The target is the delta subunit of ATP synthase from Candidatus Levybacteria. Its binding site is a largely hydrophobic surface of strands and helices, bordered by loops whose backbone offers hydrogen bonds.

Target sequence: MKKNVLIYFDLITSLRTTQEVASFASEIDTFMLENTLDSISEDSARKIMQAFSKNNLDINNKNMVVSFFKTLKELLKKLKVIKLVLAFDPTRKTIENIHNFVKNIAGIGYILDIEISEDVLGGAVIIFNGKYYDFTLKKSIEDTFGTKNKEILGFMQ

Starting minibinder, the first baseline: NIKKIIYEIFKVVIESLKKKLEKVTTSTEHSSEDKLILAMAIALLEDEAEQLEEEIEEEEREEE

Computed backbone of the complex, before any changes:
């Protein structure tokens, strides 16, 4: 139902990366096992309580809690993944900016899978909707200067 | 210094991508996907270039 998606909107849009989703899902499991918000991070507890309060759900009603998280976990599994293969870890500000671009242009329901690879000597590879977009410096140098400028490419190895 | 050369290459590539993004943004013939991909690439490369610039500046301070 579209109403159920609106209930989860703030929670889902607050999760930006595959690591954040995995961590939050693990904290949900811990909360469900130990039956207390004290068993999880303060940030995750706050997000959960805000979602329950905003939607008039009772955190002490086990049927509501089980139903809420069962649906949330199913929605988390349906998130679309944009894979980024990078030379360096991006800053948190950059991750936030990119996620906002995706949300504004492509809509909600995307998260970023960030992989750091030594094979990427500089720049980025973006994998979106099954398509590869190569923005590595190696490719840019090859496109701009041709393969006869191998000395420049050798520096990057 | 090799890091300075790489930094200048970053600047050239980023500028080229920004010009392409401007063309894509003002044209009705390009998809929203093209705009998004370019915006993401620029943000990622700027982040890497900024980190590289900080490394270069730190190395120059240590040599003095």
């Amino acid at each position: 139902m579209k109403k159920n998606v609106l209930i989860y909107f703030d929670l889902i849009t607050s999760l930006r990366t595959t690591q954040e989703v995995a961590s939050f899902a693990s904290e949900i499991d811990t909360f469900m096992l130990e039956n207390t918000l004290d068993s999880i991070s303060e940030d995750s507890a706050r997000k959960i309580m805000q979602a329950f309060s905003k939607n008039n759900l009772d955190i002490n009603n086990k049927n509501m809690v089980v139903s809420f998280f069962k649906t949330l976990k199913e929605l988390l599994k349906k998130l679309k993944v944009i894979k980024l293969v990078l030379a360096f870890d991006p800053t948190r500000k950059t991750i936030e900016n990119i996620h906002n671009f995706v949300k504004n242009i492509a809509g909600i329901g995307y998260i970023l899978d960030i992989e750091i690879s030594e094979d990427v000597l500089g720049g980025a590879v973006i994998i979106f909707n099954g398509k590869y977009y190569d923005f590595t410096l190696k490719k840019s140098i090859e496109d701009t200067f041709g393969t006869k400028n191998k000395e420049i490419l050798g520096f990057m190895q | 210094n090799i890091k300075k050369i790489i930094y200048e290459i970053f600047k050239v590539v980023i500028e080229s991508l920004k010009k392409k993004l401007e063309k894509v943004t003002t044209s009705t013939e390009h998809s929203s996907e093209d705009k998004l991909i370019l915006a993401m690439a620029i943000a990622l490369l700027e982040d890497e270039a900024e980190q590289l610039e900080e490394e270069i500046e730190e190395e120059e301070r240590e040599e003095e």

The binder has 64 residues, so every higher number below belongs to the target. All structures and outcomes are computed from predicted interfaces, not measured.

Problem: Binder L17, in helix 1, rests against target F135, while K35, in helix 2, has no steady contact. Good or bad for predicted binding: L17K+K35M?

Solution: Neither, and the baseline stays. K17 still touches F135, and M35 only grazes I105. The hydrocarbon stem of lysine may stand in for leucine.

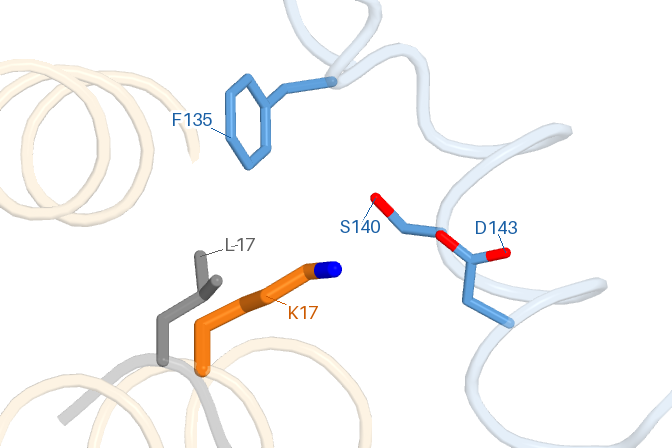
L17K beside target F135, S140 and D143, with the old side chain gray, the new one orange and target residues blue. Dashes in these pictures mark polar contacts in a single prediction; the description keeps to bonds found in a majority of the models.

Problem: In helix 2, E33 touches F128, forms a salt bridge with K131 and hydrogen-bonds to Y133. E48 touches F88 and G123 and bonds to the backbone of A87 and G123. Is E33T+E48Q predicted to render the binder less effective?

Solution: No, about equally effective, so neither mutation is kept. T33 retains only F128, while Q48 loses just the A87 bond. Neither negative charge seems essential.

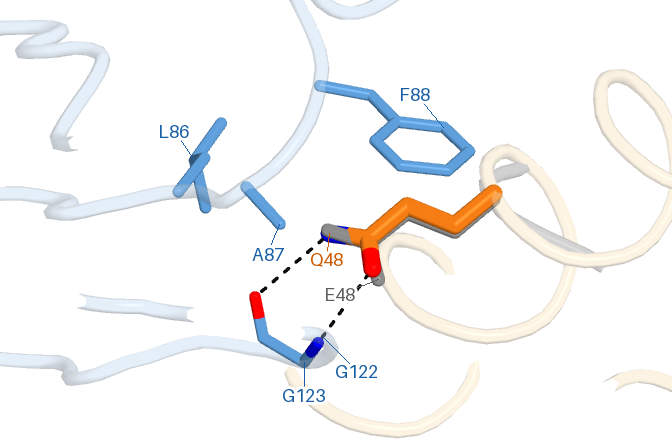
E48Q among target L86, A87, F88, G122 and G123.

Problem: K11, in helix 1, makes no lasting target contact, and L45, in helix 2, touches G123. In the model, does K11L+L45Y tighten or loosen the complex?

Solution: It tightens the modelled complex and becomes the baseline. Y45 touches G123, F135 and L137, and hydrogen-bonds to S140 and the backbone of F135, T136 and L137. L11 has no steady partner. Tyrosine's large ring and polar tip are the likelier cause, though the mutations are not tested separately.

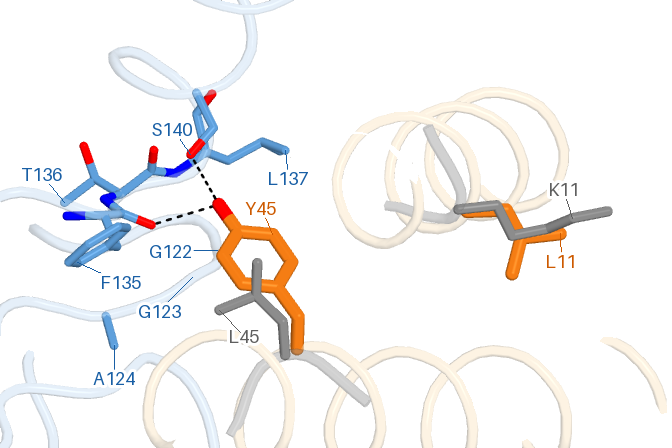
K11L+L45Y, with target G123, F135, T136, L137 and S140.

Problem: L38, in helix 2, leans on target F135. Is L38G good or bad for predicted binding?

Solution: Very bad, and it is discarded. G38 loses the F135 contact. Glycine probably both uncovers the aromatic ring and makes the helix less stable.

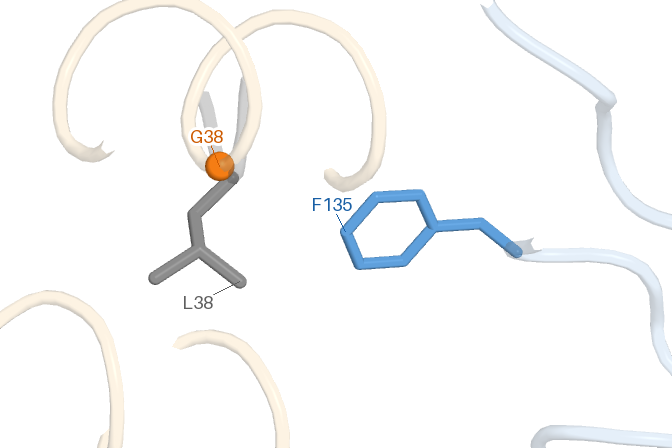
L38G next to target F135.

Problem: E48 touches F88 and G123 and bonds to the G123 backbone. Q51, a helical turn away, touches F88 and bonds to the D89 backbone. Does E48F+Q51N make the binder less effective in the model?

Solution: Yes, far less, so the baseline stands. F48 touches only G123, and N51 just brushes T94. Losing both backbone bonds is a plausible cause: phenylalanine has no polar group, and asparagine is shorter than glutamine.

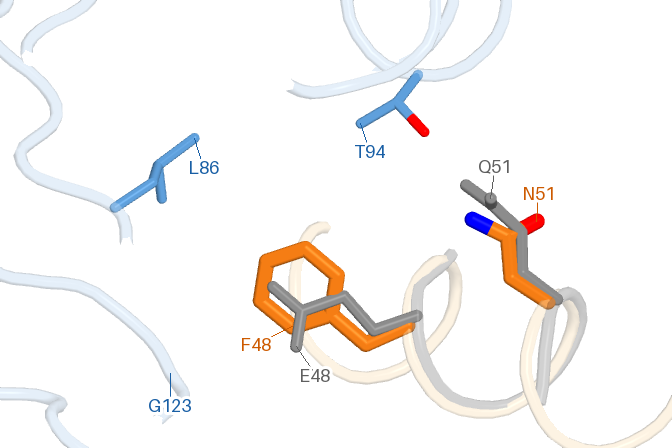
E48F+Q51N near target L86, T94 and G123, with the old binder laid onto the new pose.

Problem: A39, in helix 2, sits against target F101. Does A39L tighten or loosen the modelled complex?

Solution: It tightens it, and the mutation is carried forward. L39 has the same partner, F101, so the predicted gain presumably comes from covering more of that ring.

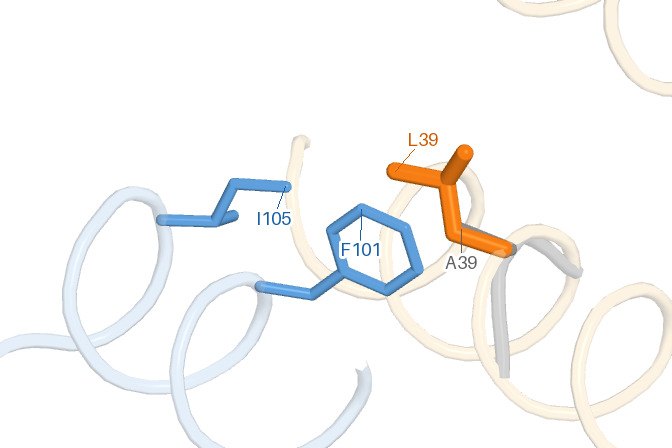
A39L beside target F101 and I105.

Problem: I37, in helix 2, touches I126, F128, Y133 and F135. Y45 lies against G123, F135 and L137 and bonds to the backbone from F135 to L137. Good or bad for computed binding: I37A+Y45F?

Solution: Bad by a wide margin, and the mutant is dropped. A37 reaches only Y133. F45 keeps the ring contacts but, lacking a hydroxyl, loses all the tyrosine's hydrogen bonds. Either loss, or both, could be responsible.

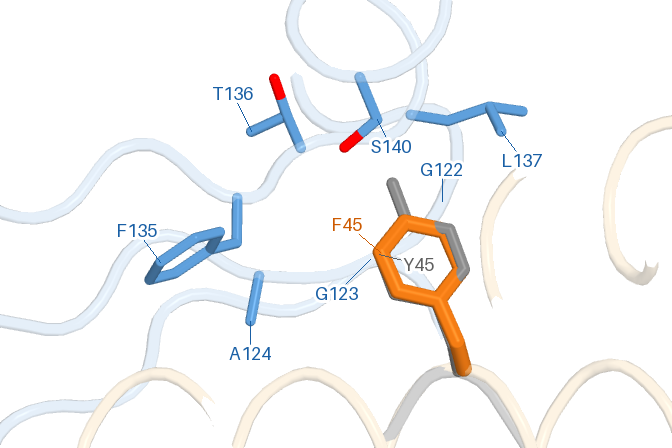
Y45F among target G123, F135, T136, L137 and S140.

Problem: I9, in helix 1, touches I141, and E33 still engages F128, K131 and Y133. Is I9G+E33T expected to render the binder less effective?

Solution: No, more effective, and this is the new baseline. G9 merely skims L137, T33 keeps only F128, and Y45 loses its S140 bond. Meanwhile binder L44 and D47 gain contact with F88. A small resettling may help, but the contacts do not clearly explain the gain or assign it to either mutation.

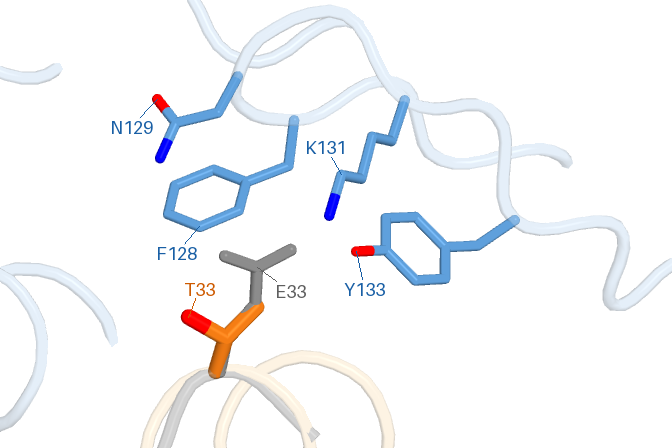
E33T near target F128, N129, K131 and Y133.

Problem: S32, in helix 2, grazes I105. E48 now touches F88 and G122 and bonds to the G123 backbone. In the model, does S32L+E48Q tighten or loosen the complex?

Solution: Neither, so the baseline is retained. L32 also only grazes I105. Q48 touches F88 and G123 and preserves the backbone bond, suggesting that an amide serves as well as a carboxylate.

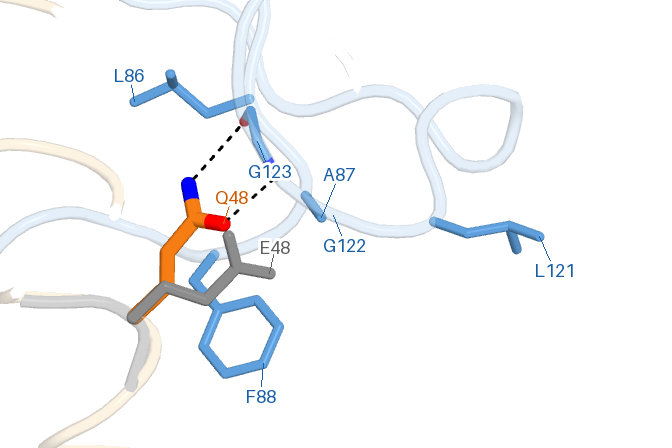
E48Q with target F88, L121, G122 and G123.

Problem: F10, in helix 1, contacts G122 and L137, while I37 contacts I126, F128, Y133 and F135. Is F10L+I37L good or bad for predicted binding?

Solution: Neither good nor bad, and it is not adopted. L10 keeps L137, L37 keeps all but F128, and Y45 regains its S140 bond. Leucine apparently supplies enough hydrophobic bulk at both positions.

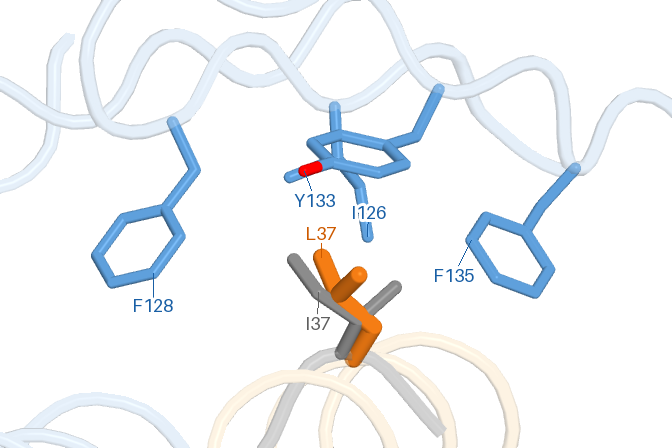
I37L against target I126, F128, Y133 and F135.

Problem: V12, in helix 1, touches F145, and M40, in helix 2, nestles among I82, I98 and I126. Does V12W+M40F leave the binder less effective in the prediction?

Solution: Yes, much less, and the baseline holds. W12 moves to S140 and T144. F40 adds L84, F101 and V102, but binder A43 loses I98, and L44 and D47 lose F88. One or both rings may be too bulky, displacing their neighbours despite making new contacts.

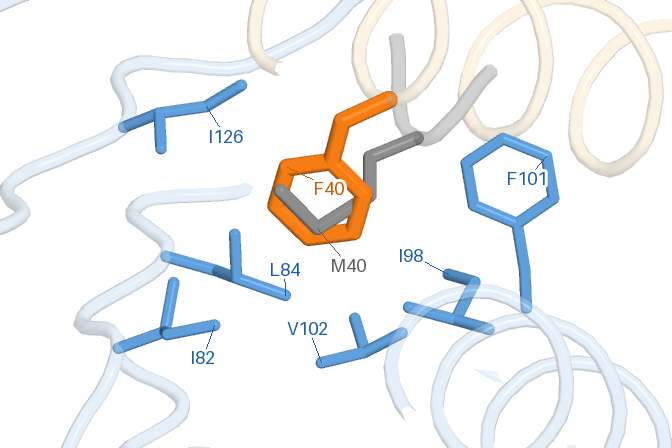
M40F among target I82, L84, I98, F101, V102 and I126.

Problem: E48 touches F88 and G122 and bonds to the G123 backbone, while Q51 bonds to the D89 backbone. Does E48Y+Q51W tighten or loosen the computed complex?

Solution: It loosens it, so both mutations are set aside. Y48 touches only F88, and W51 finds no stable partner. These loops seem to suit flexible polar side chains that can reach their backbone better than they suit rings.

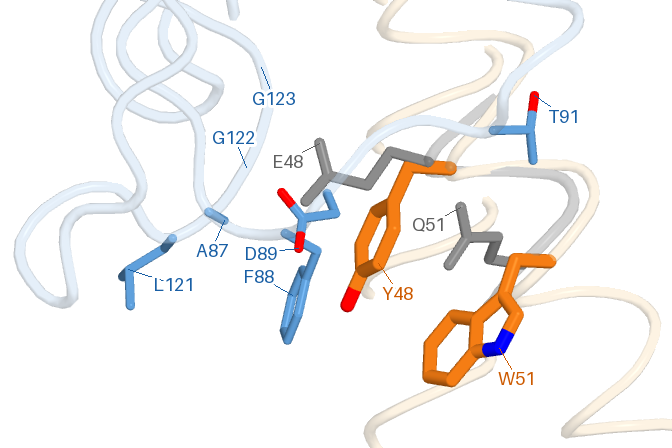
E48Y+Q51W near target F88, D89, G122 and G123.

Problem: Binder V12 rests on F145 in a target helix. Good or bad for modelled binding: V12I?

Solution: Neither, and valine stays. I12 gives up F145 and makes only glancing contact with T144, which suggests that the F145 contact contributes little.

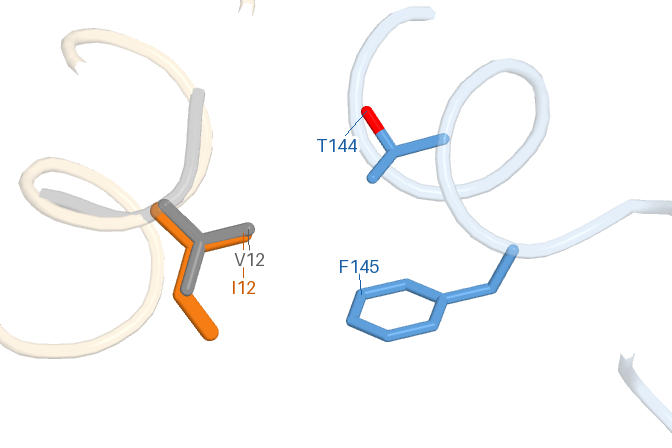
V12I beside target T144 and F145.

Problem: Y45 touches G123, F135 and L137 and bonds to the backbone from F135 to L137. E48 touches F88 and G122 and bonds to G123. Is Y45I+E48M predicted to make the binder less effective?

Solution: Yes, far less, and it is rejected. I45 touches G123 and A124, M48 touches L86 and F88, and the binder shifts on the target. Neither side chain makes the old hydrogen bonds, which probably helped to hold helix 2 in place.

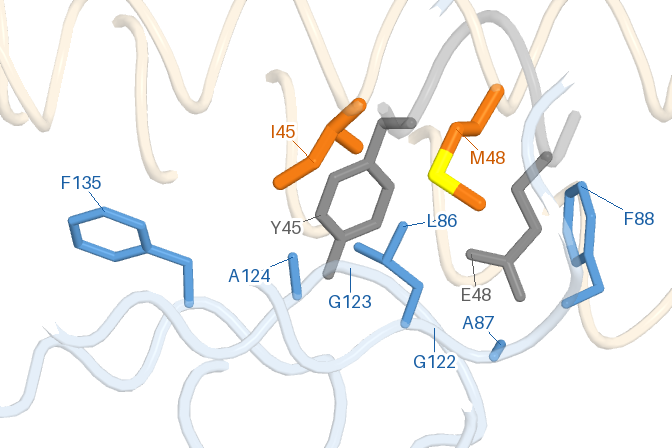
Y45I+E48M with target L86, F88, G123, A124 and F135.

Problem: T28, in the binder's loop, has no regular target partner, while E48 engages F88, G122 and the G123 backbone. In the model, does T28K+E48Q tighten or loosen the complex?

Solution: Neither, and the baseline is unchanged. K28 likewise finds no partner. Q48 again keeps F88 and the G123 bond, consistent with that bond mattering more than the charge.

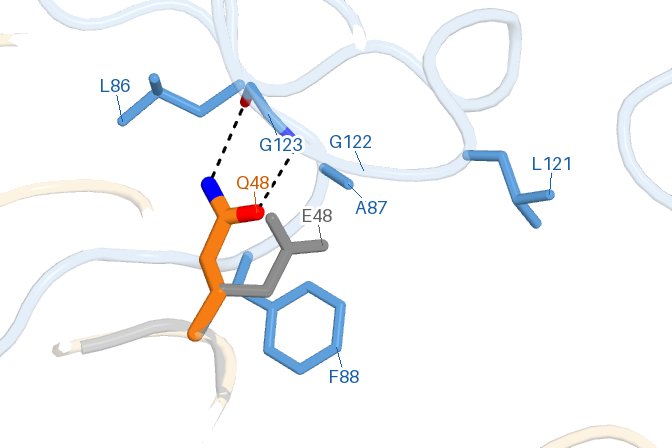
E48Q beside target A87, F88, G122 and G123.

Problem: D47, in helix 2, touches F88, T91 and T94, and hydrogen-bonds to both threonine side chains and the T91 backbone. Is D47H good or bad for predicted binding?

Solution: Very bad, so aspartate stays. H47 touches F88 and T91 but bonds only to T94, and binder Q51 loses its D89 bond. A compact carboxylate probably fits this cluster of hydrogen-bond donors in a way that histidine's ring cannot.

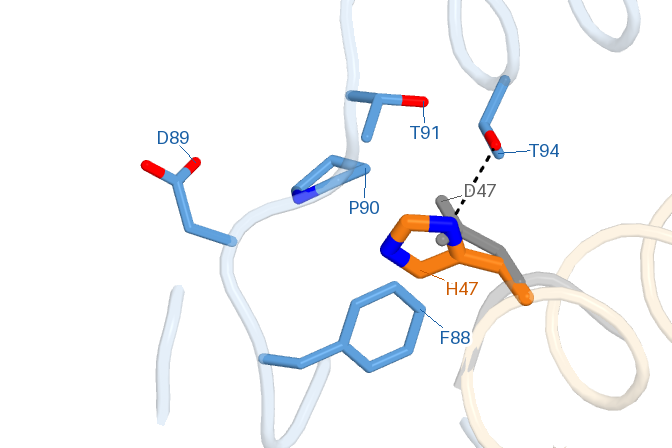
D47H among target F88, D89, P90, T91 and T94.

The best design carries I9G+K11L+E33T+A39L+L45Y. It is predicted to bind far better than the start, with a confidently modelled interface.

Its sequence: NIKKIIYEGFLVVIESLKKKLEKVTTSTEHSSTDKLILLMAIALYEDEAEQLEEEIEEEEREEE

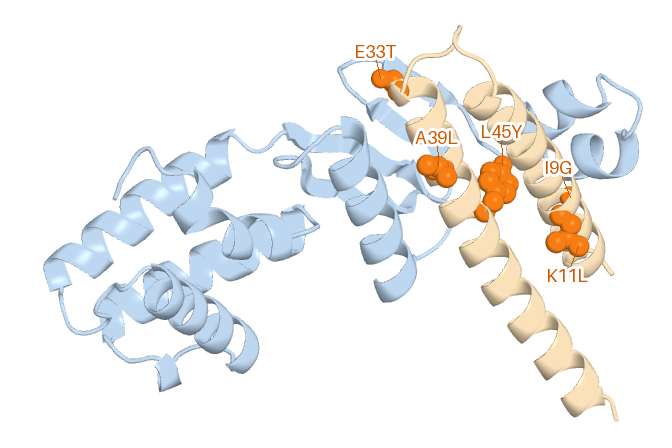
The whole final complex, with the target pale blue, the binder pale orange and side chains that differ from the start as orange spheres.

The predictions favor a binder whose second helix carries most of the interface. Aliphatic side chains at binder positions 36, 37, 40 and 44 cover the target's hydrophobic strands and adjoining helix, while leucines at 38 and 39 meet F135 and F101. Polar anchors complete the fit: tyrosine at 45 for the backbone from F135 to L137, aspartate at 47 for T91 and T94, glutamate or glutamine at 48 for G123, and glutamine at 51 for D89. Helix 1 tolerates several substitutions, and the salt bridge from binder position 33 appears dispensable.

The predictions argue against glycine at 38 and histidine at 47. On the evidence of paired mutations only, they also disfavor shrinking 37 to alanine, removing the hydroxyl at 45, putting large rings at 12 and 40, and giving up the backbone bonds made by 48 and 51.